Fitting a minibinder to a Methylobacterium protein

A phenylalanine stands on one of the target's helices, its broad aromatic ring surrounded in sequence by small glycines and alanines. It belongs to a DUF3572 domain-containing protein from Methylobacterium, and an 81-residue helical minibinder is modelled against it. Every structure and outcome here comes from computation, and none from a binding experiment.

Target sequence: MKRKSQSFTRGKAPRGGIPGRAEAEALAGAVFGFVTGDPARLMRFMDHAGLSPASLREAAESPDLLVGLLDHVVSDEELLLACAEAIGEAPERITLAWRRLGPPEPESFGA

Starting binder: SLTEPFRRYFKNMMRWLIKLLKENPDSPEALDIAQTLIRLFAKVVGKYFKPLIDLVKFIDENPDPSATELAGEIEKQLAAA

Folding the sequences together gives this model.
Amino acid sequence: MKRKSQSFTRGKAPRGGIPGRAEAEALAGAVFGFVTGDPARLMRFMDHAGLSPASLREAAESPDLLVGLLDHVVSDEELLLACAEAIGEAPERITLAWRRLGPPEPESFGA
Amino acid sequence: SLTEPFRRYFKNMMRWLIKLLKENPDSPEALDIAQTLIRLFAKVVGKYFKPLIDLVKFIDENPDPSATELAGEIEKQLAAA
């Protein structure tokens, strides 16, 4: 794997702008609906996350489940592009929503 | 503009959950999946859809529903949406 194959997020702002927190939450909701509205996509997410039907309830008590679902979509380019098309958004806006709602980034002023 | 996708995905999920519950009436796993997804979806998008809030209220007030009872309530809320 090459470290410098993709520096996409350092380019220009995406179509539709950088989502604020409320818009990121709305985008996350749409992504959630896209995955859970299709049994095959839901099953793949659960397999990726190591979730069983029994453990899904406990995972759902945590905000980490939604972040994990976004991570699943963002990490799978084919799924990300399909999701972006289905909800009518630029893929970059979904990626930015994932970053907005995920754990805070550590301080990283260039390093 | 994201409201229309939310309504579409709500309806898709509800139809799938109705099918899951009706095809698996004796499965505690099917009930767990359905209730968990309803609560999770309501946490994420519930402020946009009153029927989803009302579904969570039903689950809160009826902690041991049969699959038939839950599917019936989902059908009611899907029809109202």

The binder meets the target with its first two helices. Each mutant is made from, and compared with, the working design, meaning the best one so far.

What happens when binder Tyr9 changes to Asn? From the first helix, the tyrosine lies against target Gly33, Phe34 and Ile87 and hydrogen-bonds to the backbone of Ala86.

Prediction: Affinity decreases in the model, and the starting design stays. The mutant cannot be placed reliably on the target, so there are no new contacts to interpret.

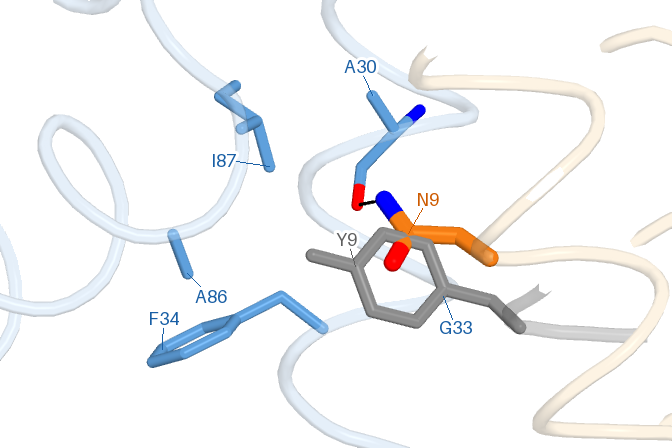
Binder Tyr9 to Asn near target Gly33, Phe34 and Ile87, with the old side chain gray, the new one orange and target residues blue. The close-ups each come from a single predicted structure, whose polar contacts are dashed; some don't hold up in repeat predictions, and the text doesn't count them.

What about Tyr9 to Asp, which removes the same ring from target Gly33, Phe34 and Ile87?

Prediction: Computed affinity increases greatly, and this becomes the working design. Asp9 touches target Gly33 and hydrogen-bonds to the Phe34 backbone, while binder Leu2, Arg8 and Asn12 gain contacts. A shorter side chain may let the helix settle closer, though the Asn result shows that shortness alone is not enough.

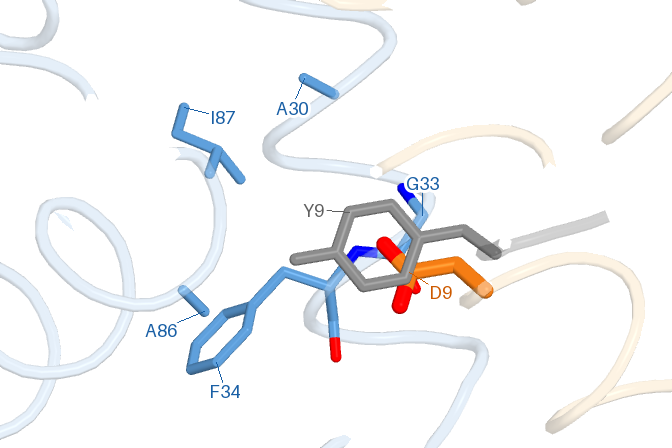
Binder Tyr9 to Asp, beside target Gly33, Phe34 and Ile87.

Binder Phe10, next along the helix, has no lasting contact with the target. What does Phe10 to Met do?

Prediction: Modelled affinity increases, and Met10 is carried forward. It reaches target Gly33, and on the second helix binder Thr36 gains a hydrogen bond to target Arg57, although a few contacts elsewhere disappear. A flexible chain may fit this space more easily than a rigid ring.

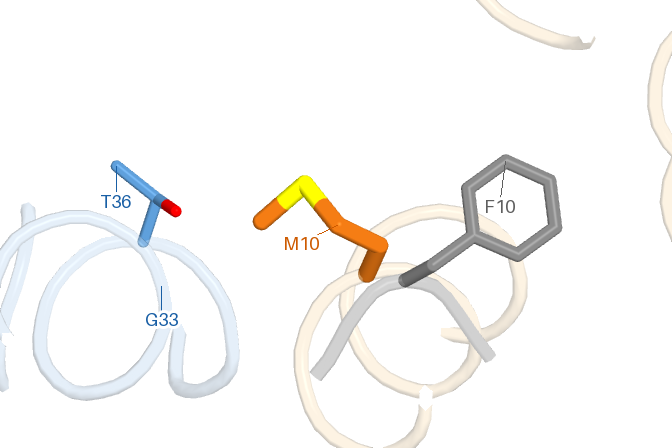
Binder Phe10 to Met, with target Gly33 and Thr36.

Near the binder's tip, Leu2 touches target Ala26, Leu27, Ala30, Ile87 and Glu89. How does Leu2 to Ile compare?

Prediction: Expected affinity is essentially unchanged, so Leu2 stays. Isoleucine loses target Ile87 but keeps the other neighbours, probably because it offers a similar amount of hydrophobic surface.

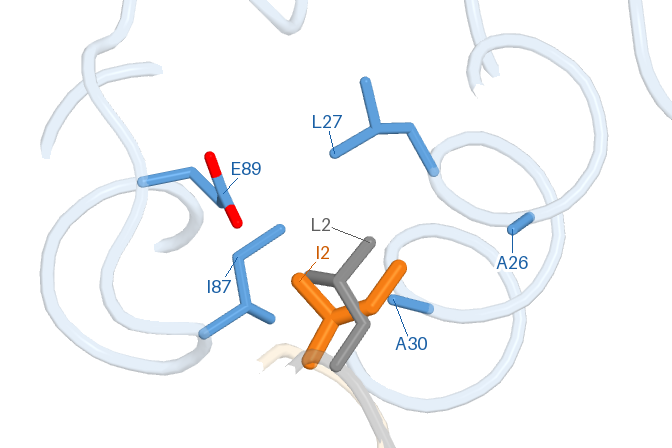
Binder Leu2 to Ile, among target Ala26, Leu27, Ala30 and Glu89.

On the second helix, binder Val45 rests against target Phe32. What follows from Val45 to Phe?

Prediction: There is a large decrease in predicted affinity, and Val45 is retained. No dependable bound arrangement emerges. The ring may be too bulky for the space beside the target helix.

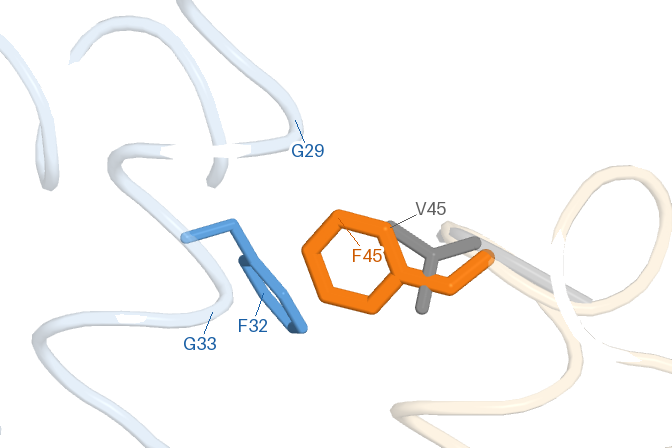
Binder Val45 to Phe, overlaid on the earlier design's pose near target Gly29, Phe32 and Gly33.

Binder Asp9 meets target Gly33 and Phe34, while binder Ile33, on the second helix, touches target Pro53. What if Asp9 to Gln and Ile33 to Met come together?

Prediction: Computed affinity decreases sharply, and neither mutation is kept. Met33 adds target Met43 and Met46. Gln9 touches target Gly33 and Ile87 but lacks the backbone hydrogen bond, and binder Arg8 and Thr36 lose their hydrogen bonds too. The interface may have shifted, but this pair alone cannot show which mutation is responsible.

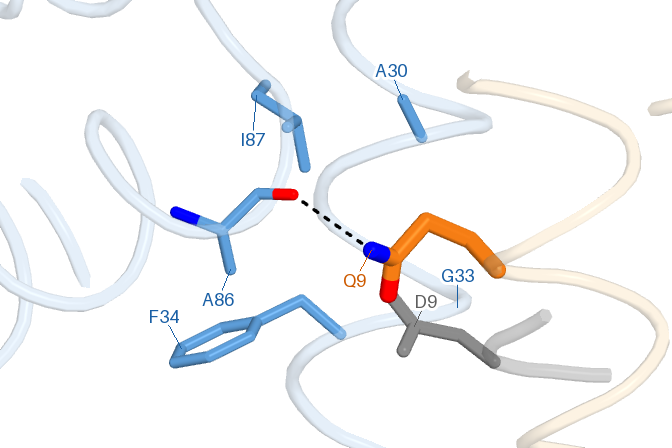
Binder Asp9 to Gln, near target Gly33, Phe34 and Ile87.

Binder Trp16, on the first helix, covers target Gly37, Pro39 and Leu42 and hydrogen-bonds to the target's Thr36 backbone. How does Trp16 to Asn fare?

Prediction: Modelled affinity decreases steeply, so Trp16 remains. The mutant's position on the target is uncertain. Asparagine can donate a hydrogen bond, but it probably cannot replace the reach and broad nonpolar face of the indole ring.

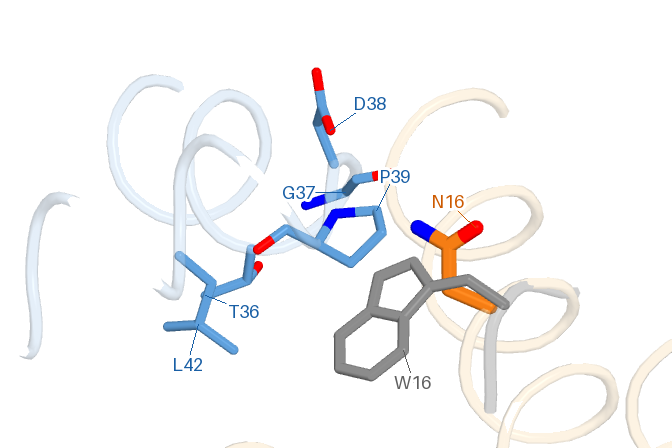
Binder Trp16 to Asn, overlaid on the earlier design's pose by target Thr36, Pro39 and Leu42.

Early in the first helix, binder Pro5 leans on target Ile87. What is the effect of Pro5 to Ala?

Prediction: Affinity holds about level in the model, and Pro5 stays. Alanine touches the same isoleucine, suggesting that a small nonpolar group suffices.

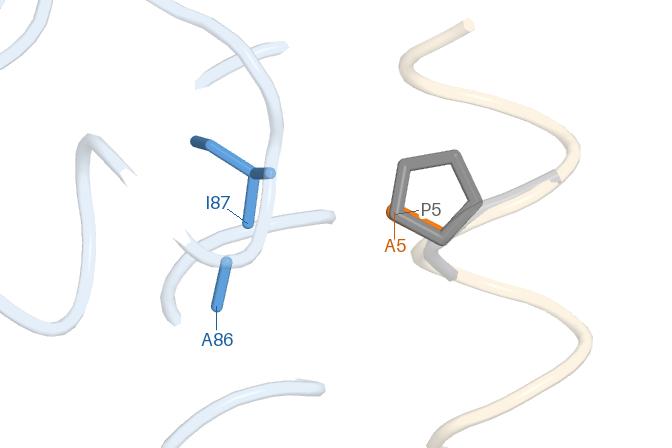
Binder Pro5 to Ala, beside target Ala86 and Ile87.

What does Ile33 to Met do alone, at the binder position that touches target Pro53?

Prediction: Computed affinity hardly moves, and the mutation is not adopted. This time methionine contacts only target Pro53. The earlier pair's decrease therefore probably came from Gln9, alone or in combination with Met33.

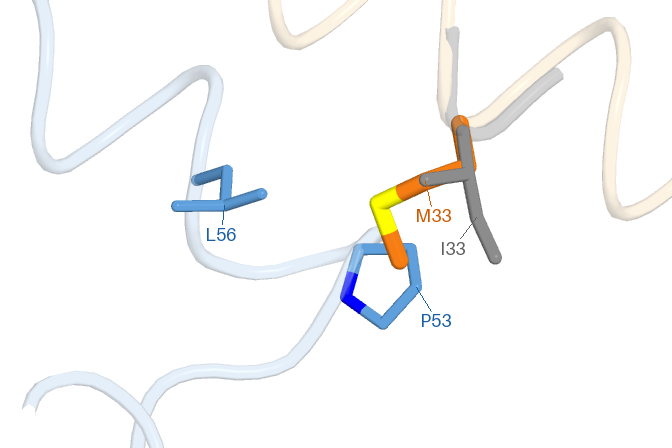
Binder Ile33 to Met, with target Pro53 and Leu56.

Binder Asp9 sits on target Gly33 and bonds to the Phe34 backbone, whereas binder Thr68, on the fourth helix, makes no regular target contact. What comes of Asp9 to Gly with Thr68 to Glu?

Prediction: The pair leaves expected affinity about the same and is set aside. Gly9 only grazes target Gly33 and Gly37, while binder Met10 shifts to target Phe32 and binder Met13 reaches target Thr36. Such repacking may offset the missing hydrogen bond.

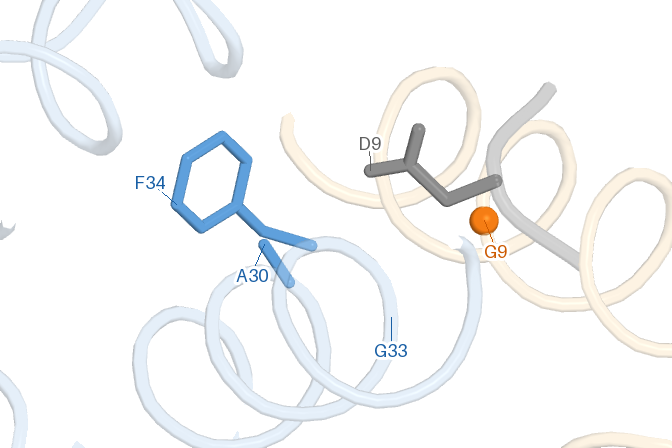
Binder Asp9 to Gly, near target Ala30, Gly33 and Phe34.

On the second helix, binder Ile33 touches target Pro53, and binder Phe41 lies against target Phe32 and Thr36. What about Ile33 to Phe together with Phe41 to Ser?

Prediction: Modelled affinity increases, and both mutations enter the working design. Phe33 spans target Leu42, Met43, Met46, Pro53 and Leu56, while Ser41 still touches target Phe32. Covering that hydrophobic patch may outweigh losses that include the salt bridge from binder Lys43 to target Glu61. Neither mutation is tested alone, so the credit belongs to the pair.

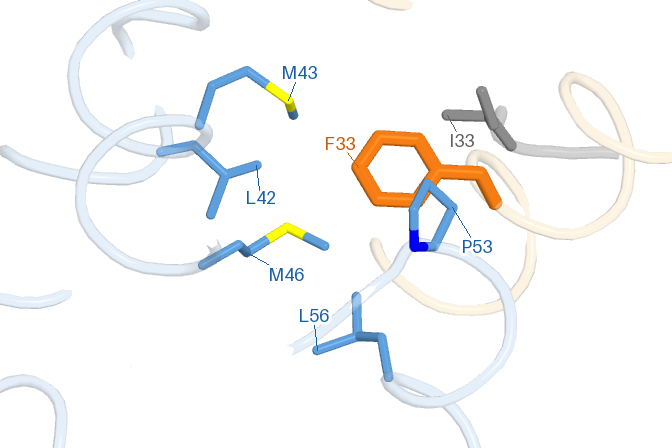
Binder Ile33 to Phe, among target Leu42, Met43, Met46, Pro53 and Leu56.

Binder Phe6 lies over target Gly29 and Ala30, a helical turn from where binder Asp9 meets target Gly33 and Phe34. How do Phe6 to Ile and Asp9 to Gly perform together?

Prediction: No clear change appears in predicted affinity, and neither is kept. Ile6 preserves the ring's contacts, Gly9 skims the surface, and binder Met10 again moves to target Phe32. The aspartate's hydrogen bond looks dispensable here.

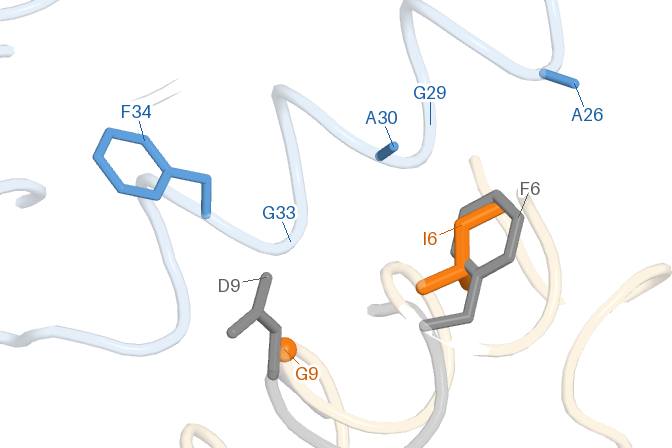
Binder Phe6 to Ile and Asp9 to Gly, along target Gly29, Ala30, Gly33 and Phe34.

And Phe6 to Met alone, replacing the binder's ring over target Gly29 and Ala30?

Prediction: Computed affinity is much the same, so Phe6 stays. Methionine covers both target residues. With so little side chain projecting from them, this stretch seems to accept several hydrophobic shapes.

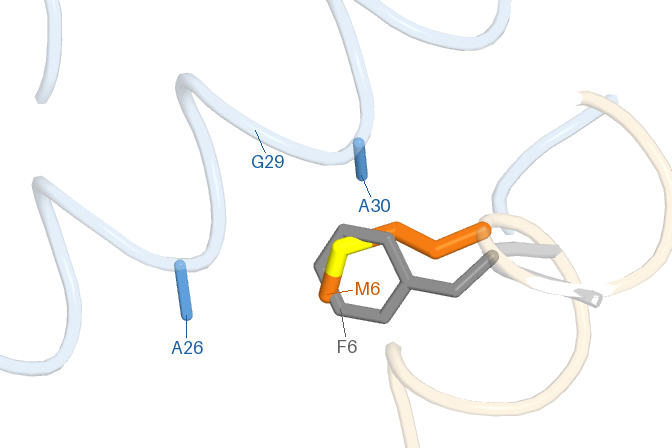
Binder Phe6 to Met, near target Ala26, Gly29 and Ala30.

Binder Met10 contacts target Gly33. What happens with Met10 to Gln, a polar side chain of similar length?

Prediction: The model gives roughly equal affinity, and Met10 is retained. Glutamine only brushes target Gly33 and Thr36. The earlier gain at this position may thus owe more to removing phenylalanine than to a particular methionine contact.

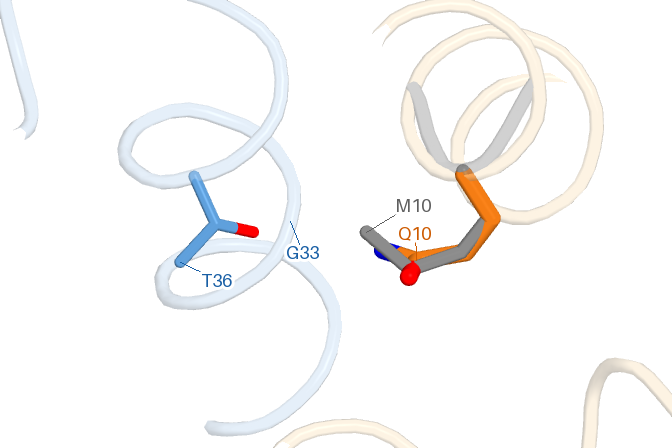
Binder Met10 to Gln, beside target Gly33 and Thr36.

From the first helix, binder Asn12 touches target Gly37. What does a negative charge do, with Asn12 to Asp?

Prediction: Expected affinity stays steady, and Asn12 remains. Aspartate makes the same contact, which suggests that the amide has no special role.

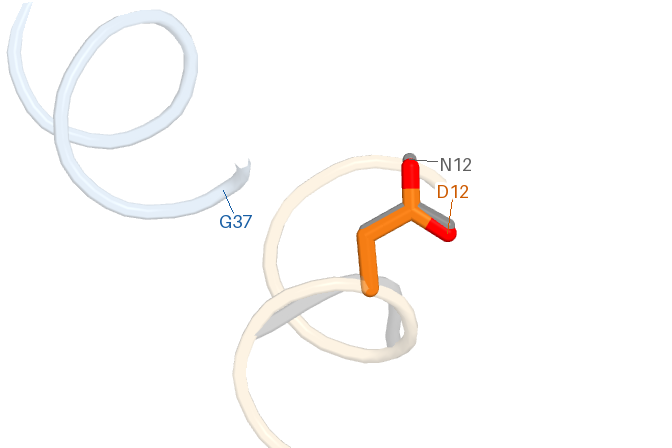
Binder Asn12 to Asp, next to target Gly37.

Binder Ser41 sits against target Phe32. How does Ser41 to Arg compare?

Prediction: The result is a decrease in modelled affinity, so Ser41 stays. Arginine still touches target Phe32, but binder Met10 loses target Gly33 and binder Tyr48 loses target Ala26. Earlier working designs held a bulky phenylalanine here, so a charge beside nonpolar surface may matter more than size alone.

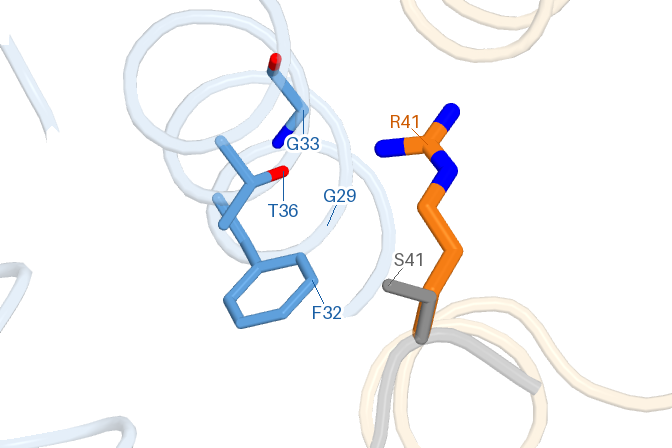
Binder Ser41 to Arg, near target Phe32, Gly33 and Thr36.

Binder Leu2 touches target Ala26, Leu27, Ala30 and Glu89, and binder Leu40, on the second helix, meets target Phe32, Ala60 and Leu65. What results from Leu2 to Thr with Leu40 to Phe?

Prediction: Computed affinity is little altered, and both leucines stay. Thr2 keeps only target Glu89, while Phe40 adds target Leu66 and binder Lys47 forms a salt bridge with target Glu25. Losses and gains may cancel, or each mutation may matter little.

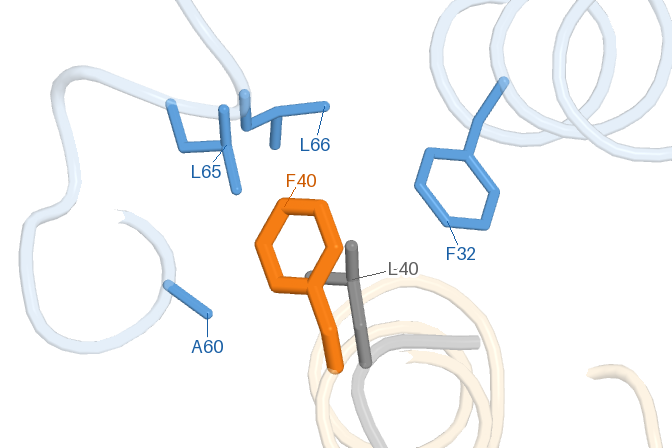
Binder Leu40 to Phe, among target Phe32, Ala60, Leu65 and Leu66.

What does Asp9 to Asn do, where the binder touches target Gly33 and bonds to the Phe34 backbone?

Prediction: Modelled affinity is about the same, and Asp9 stays. Asparagine keeps the contact with target Gly33 without the hydrogen bond. In the starting design these two residues fare very differently, so the surrounding sequence seems to matter, in a way the contacts do not explain.

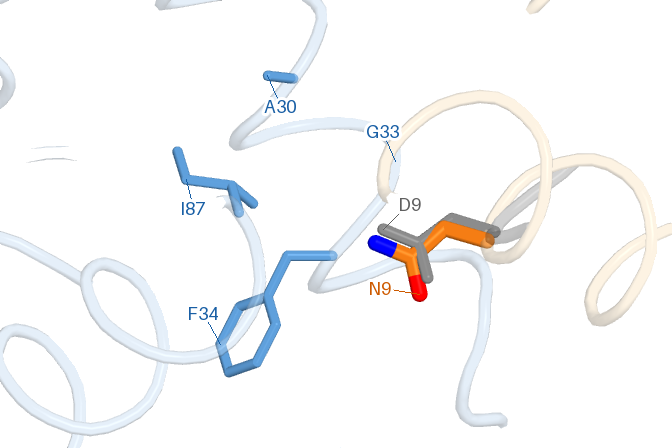
Binder Asp9 to Asn, near target Ala30, Gly33 and Phe34.

The best design overall carries Tyr9 to Asp, Phe10 to Met, Ile33 to Phe and Phe41 to Ser. Its predicted affinity is far higher than the starting binder's, and its interface is modelled with confidence.

Final binder: SLTEPFRRDMKNMMRWLIKLLKENPDSPEALDFAQTLIRLSAKVVGKYFKPLIDLVKFIDENPDPSATELAGEIEKQLAAA

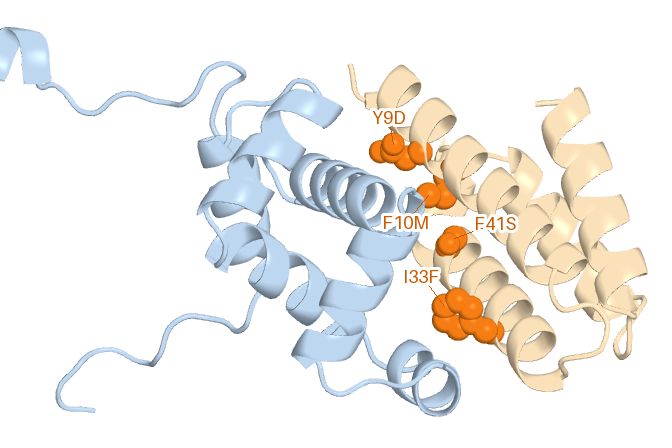
The final complex, with the target pale blue, the binder pale orange and side chains that differ from the start as orange spheres.

Along the binder's first helix, the predictions favor tryptophan at position 16, against target Pro39 and Leu42, and a compact residue at position 9, facing target Gly33. Asp is the best-supported choice there. Asn and Gly keep pace in later designs, Gly only tested alongside other mutations, while Tyr and probably Gln are poorer. Binder position 10 prefers flexible Met to Phe, with Gln matching Met, and position 6 accepts Phe, Met or apparently Ile. Positions 2, 5 and 12 tolerate modest substitutions.

On the second helix, the predictions favor Phe at position 33, over the target's hydrophobic patch around Met46 and Pro53, paired with a small Ser at 41. Nonpolar binder residues at 40 and 44 cover target Phe32 and the nearby leucines, although 44 is never varied. The changes to avoid are a bulky ring in place of binder Val45, arginine at 41, and a small polar replacement for Trp16.